The target was an archaeal MIP18 family-like domain-containing protein.

Target sequence: MPRFDEVGEALSKVISIMHSKSIVELDMVEAVNIDGNSVYVKLRPPENCLCPYPFFLAALAEKRIKKIENVDKVRVDVILKSITHG

Starting minibinder sequence: GLSPFSNYTIEQHEEAARAMLRIIEAPDKDAAVASYDPNSPAGRIVHFFRGMLKDESAREAVERWLEFLRRQR

A model of the two together, with the target as the first chain:
Amino acid sequence: MPRFDEVGEALSKVISIMHSKSIVELDMVEAVNIDGNSVYVKLRPPENCLCPYPFFLAALAEKRIKKIENVDKVRVDVILKSITHG
Amino acid sequence: GLSPFSNYTIEQHEEAARAMLRIIEAPDKDAAVASYDPNSPAGRIVHFFRGMLKDESAREAVERWLEFLRRQR
């Protein structure tokens, strides 16, 4: 079973090149849930945008978390606020 | 924000996403990127993010992005 600090370390290595900061430093990590050997993360970008960049960051996060020992499944979802209100 | 293209339309982003998927499948990605007009809206998006299209995770990311865009219509 992976630990929360191992997941947090992996997420801290996911760098937004546009900001020169990790997704953790950008306060994008909305939730982390660990269920046995499965890791679930929700990323909230700083603002809603139609751009692909949050999805690239999510894919990179999945790749890094998958490298943690005892991780079998990873899902990193992008959560976009208020789009359905528009 | 995360992108200078936030004011572009959903359709322009979808066009870029479809172009990115074609580039990801191309044997020569640099040549494929170059075939898109860097002054068109979709082409600007493709050229801006071109470095990310060589990553092994790019296909999954672009597919999820395209699915998201289609739900915004």
């Amino acid at each position: 079973m992976p630990r929360f600090d191992e997941v947090g370390e992996a997420l801290s290595k996911v760098i937004s090149i546009m900001h020169s900061k990790s997704i953790v430093e950008l306060d994008m990590v909305e939730a982390v849930n660990i269920d046995g050997n499965s890791v679930y993360v929700k990323l909230r970008p700083p603002e809603n945008c139609l751009c692909p960049y949050p999805f690239f960051l999510a894919a990179l996060a999945e790749k890094r978390i998958k490298k943690i020992e005892n991780v079998d499944k990873v899902r990193v979802d992008v959560i976009l606020k208020s789009i359905t209100h528009g | 924000g995360l992108s200078p293209f936030s004011n572009y339309t959903i359709e322009q982003h979808e066009e870029a996403a479809r172009a990115m998927l074609r580039i990801i499948e191309a044997p020569d990605k640099d040549a494929a990127v170059a075939s898109y007009d860097p002054n068109s809206p979709a082409g600007r998006i493709v050229h801006f993010f071109r470095g990310m299209l060589k990553d092994e995770s790019a296909r999954e990311a672009v597919e999820r992005w395209l699915e998201f865009l289609r739900r915004q219509r």

All structures and binding effects described here came from computation, not from measurement.

The first trial made three edits to the binder: leucine in place of Tyr8, isoleucine in place of Arg64 and methionine in place of Phe68. Tyr8, in a loop, had grazed target Leu50. In helix 5, Arg64 had touched target Phe55, formed a salt bridge with Glu62 and hydrogen-bonded to the Val76 backbone, while Phe68 had rested on target Leu50, Phe55, Leu80 and Ile83. Predicted affinity fell sharply. No reliable pose emerged, though removing both a charge pair and an aromatic contact was a plausible cause.

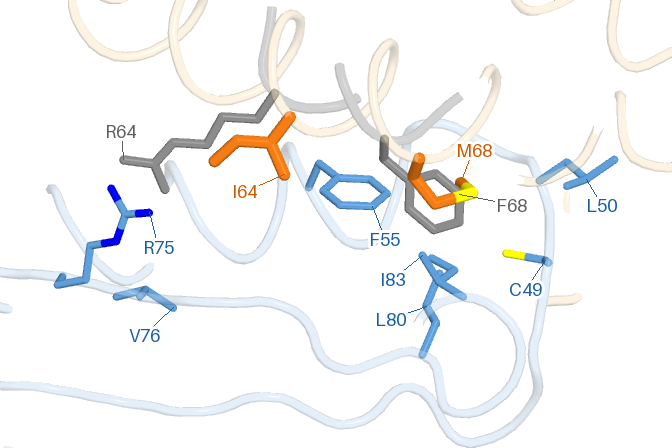
Methionine in place of Phe68 and isoleucine in place of Arg64, with old side chains gray, new ones orange and target residues, including Leu50, Phe55 and Val76, blue. These views use one predicted model apiece and draw its polar contacts as dashes; the discussion ignores those that don't recur across predictions.

Again from the starting design, the second trial put isoleucine in place of Phe49, tryptophan in place of Met52 and valine in place of Leu69. In helix 4, Phe49 had touched target Pro52 and Tyr53, and Met52 had touched target Tyr53 and Phe56. Leu69, in helix 5, had met target Leu50. The result was far inferior by the score. The tryptophan kept methionine's partners, but neither smaller residue held a contact. Lost packing or the added bulk could have been responsible.

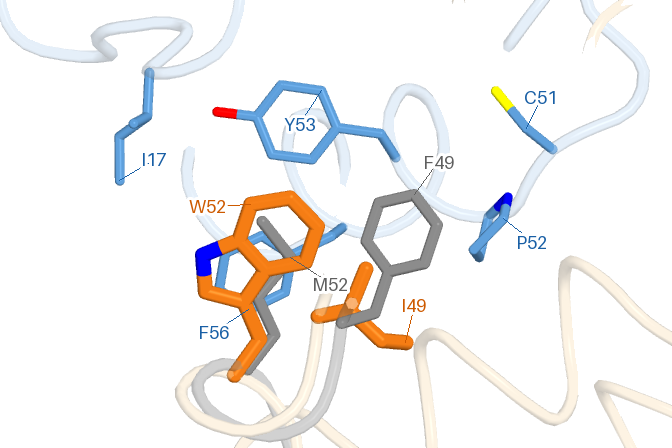
Tryptophan in place of Met52 and isoleucine in place of Phe49, near target Pro52, Tyr53 and Phe56.

Next came asparagine in place of Phe49 alone, removing the binder's ring from target Pro52 and Tyr53. Computed binding went up, and this design became the running best. Asn49 kept only the proline contact, while binder His13 gained a hydrogen bond to the target's Leu50 backbone and binder Trp65 lost one. A large hydrophobic residue was apparently unnecessary here.

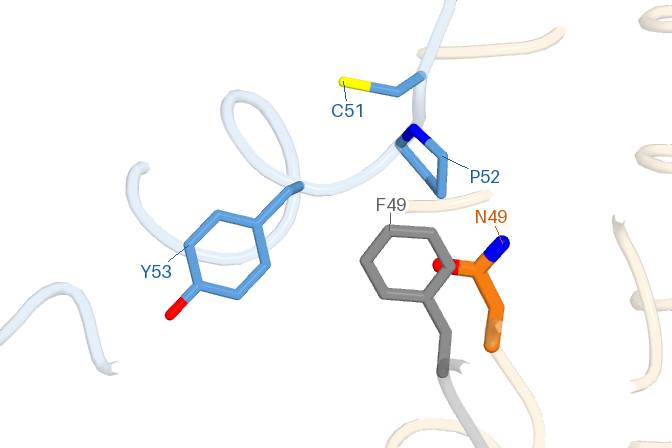
Asparagine in place of Phe49, beside target Cys51, Pro52 and Tyr53.

The fourth trial combined histidine in place of Gly1, tyrosine in place of Ile10 and valine in place of Asp55. Gly1 had lacked a stable partner, Ile10 in helix 2 had touched target Leu50, and the loop residue Asp55 had touched target Phe56. This was expected to be a weaker binder than the running best. His1 only brushed target Glu47, Tyr10 stayed on Leu50, and Val55 made no lasting contact. The lost loop contact may have mattered, but it was not tested separately.

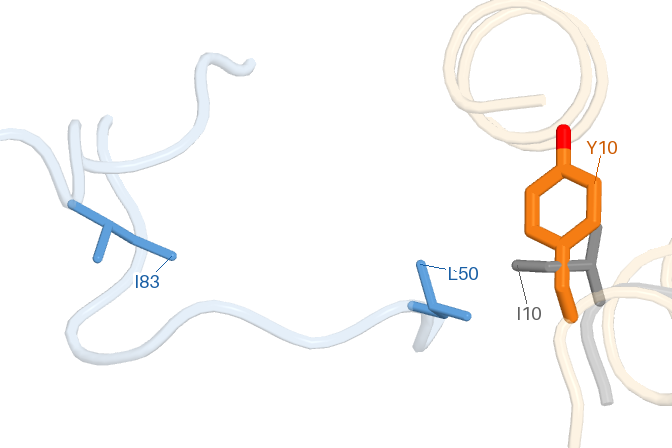
Tyrosine in place of Ile10, with target Leu50 and Ile83.

In binder helix 5, tryptophan in place of Ser57 enlarged a small residue that had sat against target Ala59. Predicted affinity fell. The tryptophan reached both Ala59 and Lys63 of the target, but contacts shifted elsewhere, with binder Ile10 leaving target Leu50 and binder Asp55 leaving target Phe56. Accommodating the ring may have cost more than it gained.

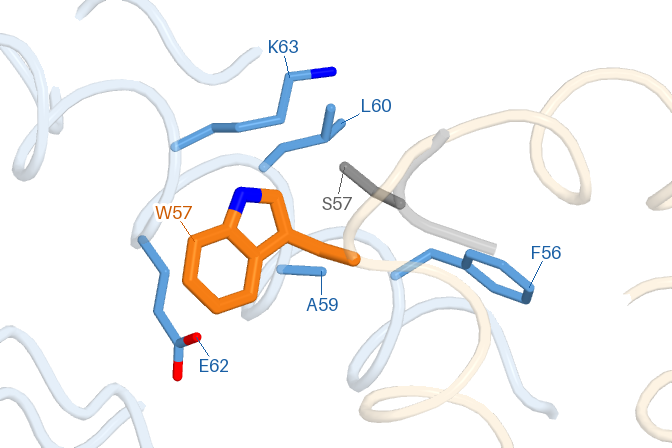
Tryptophan in place of Ser57, near target Phe56, Ala59 and Lys63.

The sixth trial put tryptophan in place of Tyr8, the binder loop residue that skimmed target Leu50. The design was inferior by the score. The larger ring still hardly reached Leu50, and binder Asn49 and Met52 both lost touch with target Pro52, suggesting that the interface shifted with no local benefit.

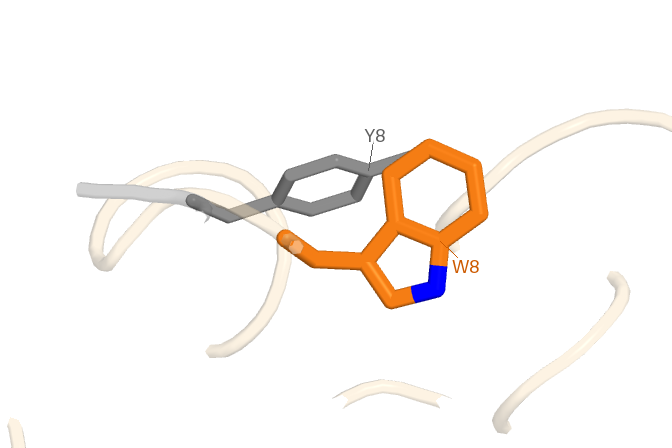
Tryptophan in place of Tyr8, with no target residue near enough to draw.

Back in binder helix 4, histidine in place of Met52 changed a residue lying against target Pro52 and Phe56. Predicted affinity rose, and the edit was carried forward. His52 touched only Phe56, binder Asn49 and Val62 joined it there, and binder Trp65 regained its hydrogen bond to the target's Leu50 backbone. A compact, flat ring may have let the binder gather more closely around Phe56.

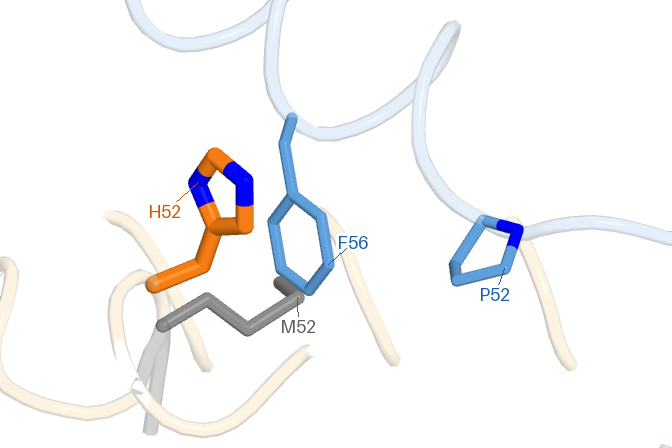
Histidine in place of Met52, beside target Pro52 and Phe56.

The eighth trial used alanine in place of Val62, a helix 5 residue touching target Phe56. Computed binding went down. Alanine made no lasting contact, and binder Asn49 also came away from Phe56. Valine's branched side chain probably filled space beside the ring that a lone methyl group could not.

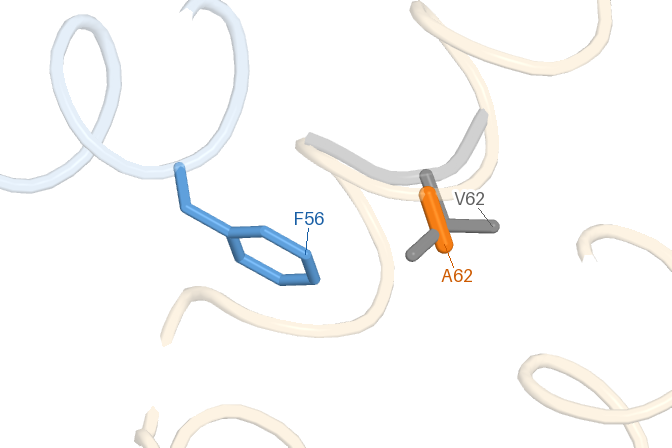
Alanine in place of Val62, next to target Phe56.

Three helix 5 edits followed together: isoleucine in place of Ala58, phenylalanine in place of Val62 and tyrosine in place of Arg64. Ala58 had grazed target Phe56, Val62 had pressed against it, and Arg64 had engaged target Phe55, Glu62, Arg75 and Val76. The design was expected to be a much weaker binder. It adopted a different pose, with Ile58 on target Ile15, Phe62 on target Ile17, and Tyr64 among target Phe56, Ala59, Leu60 and Lys63. Extra bulk and the missing salt bridge may together have made the original fit unfavorable.

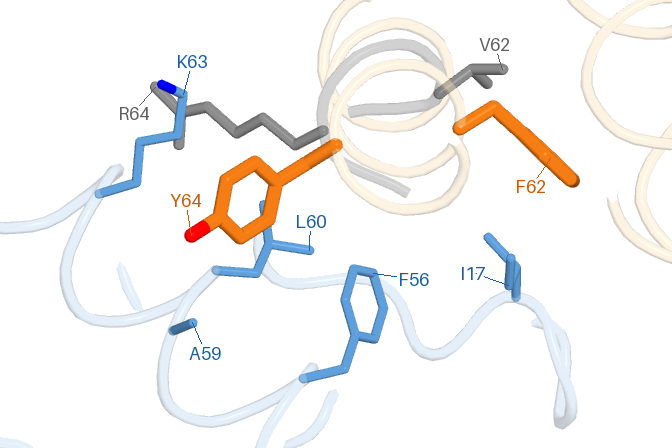
Tyrosine in place of Arg64 and phenylalanine in place of Val62, with the old binder laid onto the new pose near target Ile17, Phe56 and Lys63.

The tenth trial brought arginine in place of Pro4, valine in place of Phe48 and glutamate in place of Asp55. Pro4 in helix 1 had lacked a stable contact, Phe48 in helix 4 had leaned on target Met18, and Asp55 by then only brushed target Lys63. This design was superior by the score, and all three edits joined the running best. Neither Arg4 nor Val48 held onto the target, but Glu55 reached target Leu60. Glutamate's extra methylene may have helped, although the gain belonged to the set as a whole.

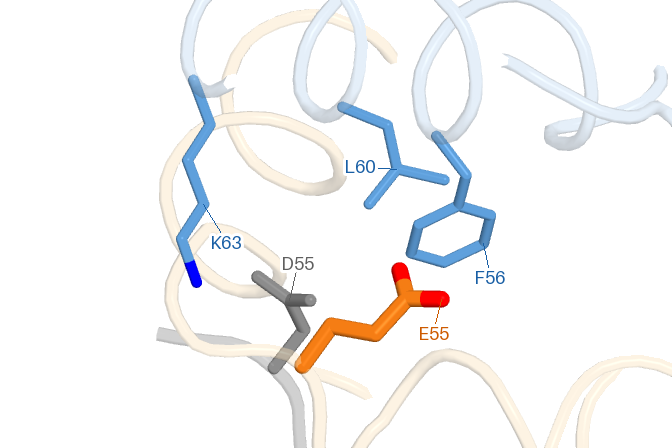
Glutamate in place of Asp55, near target Phe56, Leu60 and Lys63.

Next were methionine in place of His13, phenylalanine in place of Met20 and asparagine in place of Arg64. In binder helix 2, His13 had touched target Leu50, and Met20 had skimmed target Pro52 and Phe56. Arg64 had retained its links to target Glu62, Arg75 and Val76. Computed binding went down steeply. Met13 stayed on Leu50, Phe20 found no stable partner, and Asn64 merely grazed target Phe55. Short, neutral asparagine could not replace the salt bridge, a likely contributor to the loss.

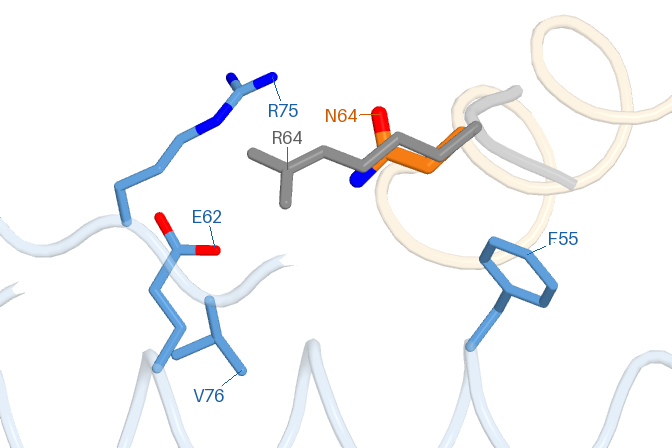
Asparagine in place of Arg64, with target Phe55, Glu62, Arg75 and Val76.

The twelfth trial introduced methionine in place of Ser6, lysine in place of His13 and histidine in place of Ile45. Ser6 in helix 1 had made no lasting contact, His13 had touched target Leu50, and Ile45 in helix 4 had touched target Pro52. Predicted affinity rose, making this the running best. Met6 lay against target Asn48 and Cys49, Lys13 kept Leu50 and hydrogen-bonded to the target's Cys49 backbone, and His45 stayed on Pro52. Long, flexible side chains seemed to suit this target loop, though no edit was tested alone.

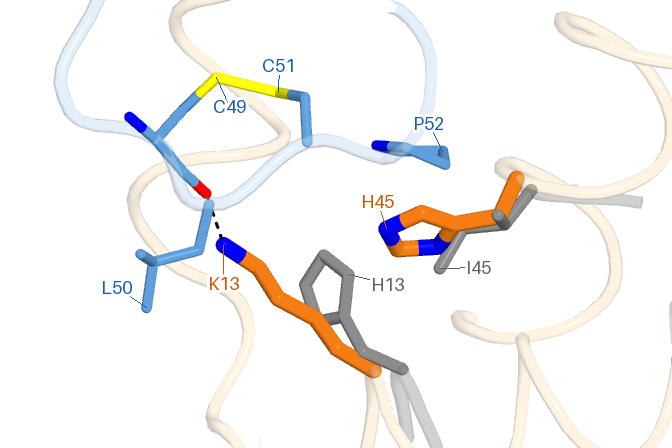
Lysine in place of His13 and histidine in place of Ile45, along target Cys49 to Pro52.

Glutamine in place of Met6 was then combined with aspartate in place of Glu56 and arginine in place of Ala61. Met6 had touched target Asn48 and Cys49, the loop residue Glu56 had paired with target Lys63, and Ala61 in helix 5 had nestled against target Phe55 and Phe56. By the score, the design was far inferior. Gln6 kept the same partners and Arg61 added target Ala59 and a salt bridge to Glu62, but the shorter Asp56 lost the bridge to Lys63. That loss, or crowding by the arginine, may have outweighed the additions.

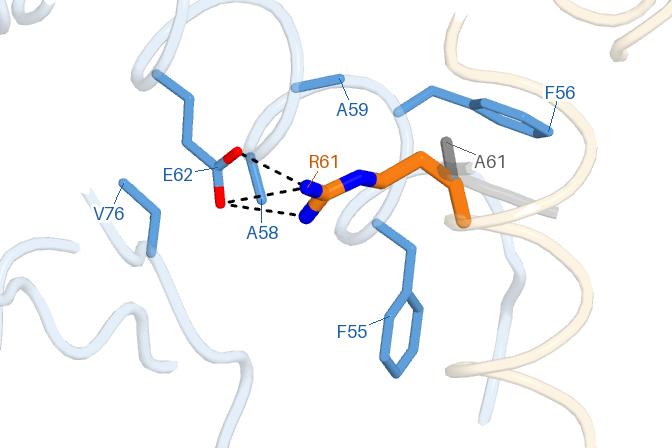
Arginine in place of Ala61, near target Phe55, Phe56, Ala59 and Glu62.

The fourteenth trial put lysine in place of Arg64, which had paired with target Glu62 while lying against the similarly charged target Arg75. Computed binding went down. Lys64 kept the salt bridge and hydrogen-bonded to the target's Val76 backbone, but no longer touched Arg75. Binder Glu55 also left target Leu60, and binder Ala61 left target Phe55. Charge alone seemed insufficient, perhaps because arginine's broad, flat tip also helped to seat the helix.

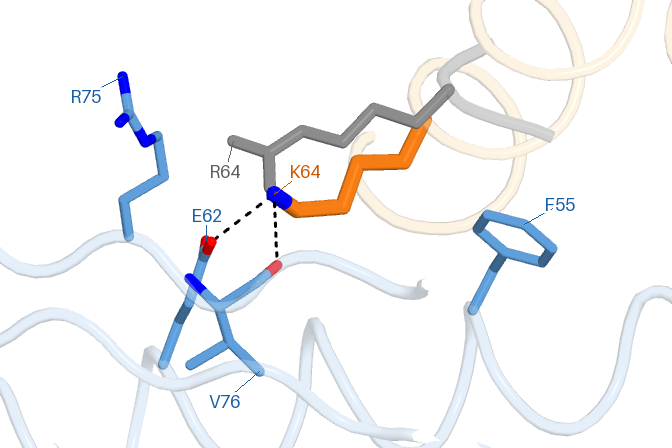
Lysine in place of Arg64, beside target Glu62, Arg75 and Val76.

Another set comprised glutamine in place of Glu55, glutamate in place of Ala61 and glutamate in place of Gln72. Glu55 had touched target Leu60, Ala61 had met target Phe55 and Phe56, and Gln72 in helix 5 had lacked a stable partner. Predicted affinity fell a long way. No dependable pose was found, so contacts could not explain why. One possibility was that Glu61 forced a negative charge against the target's aromatic rings, near its acidic Glu62.

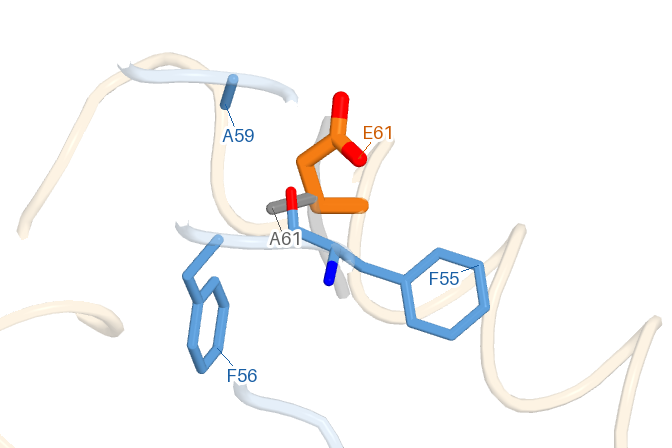
Glutamate in place of Ala61, with target Phe55, Phe56 and Ala59.

The sixteenth trial used proline in place of Met6, proline in place of Ala58 and tyrosine in place of Phe68. Met6 had lain on target Asn48 and Cys49, Ala58 had brushed target Phe56, and Phe68 had touched target Phe55 and Leu80. The result was expected to be a weaker binder. Pro6 lost its contacts, Pro58 remained marginal, and Tyr68 added target Leu50. Lost packing, proline's tendency to disturb helices, or the added hydroxyl could each have contributed.

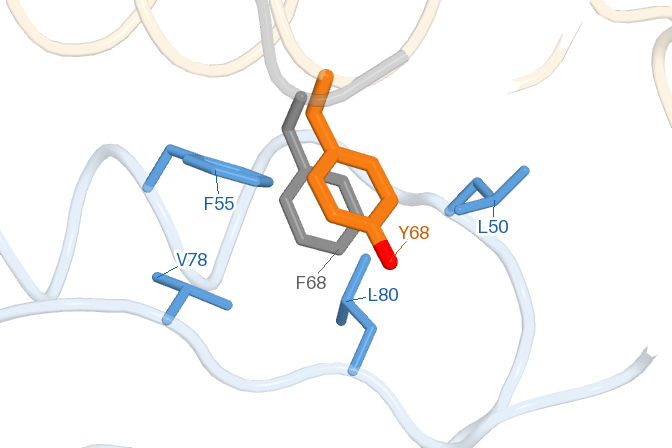
Tyrosine in place of Phe68, among target Leu50, Phe55, Val78 and Leu80.

Tryptophan in place of Phe68 was tried alone, enlarging the binder's ring against target Phe55 and Leu80. It was inferior to the running best by the score. Trp68 kept both partners and added target Leu50, while binder His45 lost target Pro52. The contacts did not clearly explain the decline, though the larger ring may have nudged the binder aside.

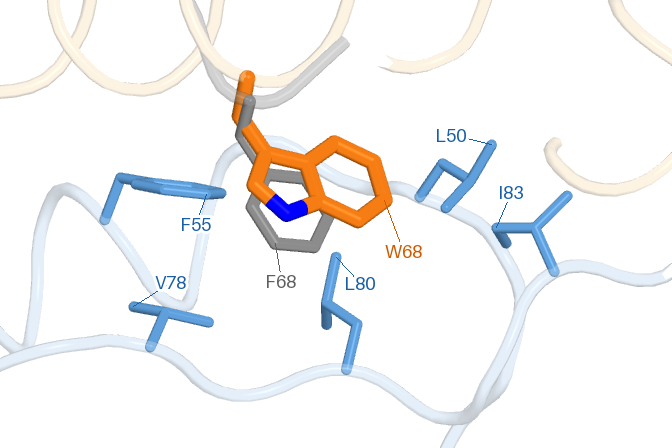
Tryptophan in place of Phe68, among target Leu50, Phe55, Leu80 and Ile83.

The overall best design came from the twelfth trial. It had a confidently predicted interface and was expected to be a much stronger binder than the start. Its retained edits gave it Arg4, Met6, Lys13, His45, Val48, Asn49, His52 and Glu55.

Final sequence: GLSRFMNYTIEQKEEAARAMLRIIEAPDKDAAVASYDPNSPAGRHVHVNRGHLKEESAREAVERWLEFLRRQR

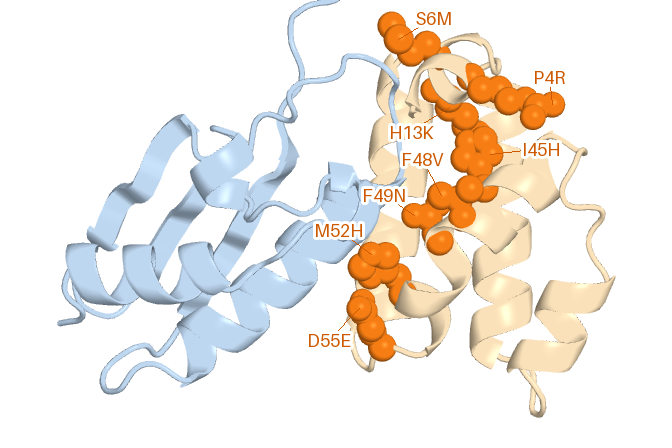
The whole final complex, with the target pale blue, the binder pale orange and side chains that differ from the start as orange spheres.

Taken together, the predictions favored a close fit around the target's Phe55 and Phe56. On the binder, that meant a small Ala61, a branched hydrophobic Val62, compact Asn49 and His52, and aromatic Trp65 and Phe68. Along the target's Asn48 to Pro52 stretch, they favored packing combined with hydrogen bonds to the backbone, supplied by binder Trp65 and the jointly introduced Met6, Lys13 and His45. The preferred charged residues were binder Arg64 for target Glu62 and binder Glu56 for target Lys63, with binder Glu55 reaching target Leu60.

The predictions argued against trimming binder Val62, replacing Arg64 even with lysine, or putting tryptophan at binder positions 8, 57 or 68. Long charged residues at binder position 61 and prolines at 6 and 58 also looked unfavorable, though they appeared only in combined edits. Touching more of the target did not by itself raise predicted affinity, and larger side chains that gained a neighbor often cost a contact elsewhere.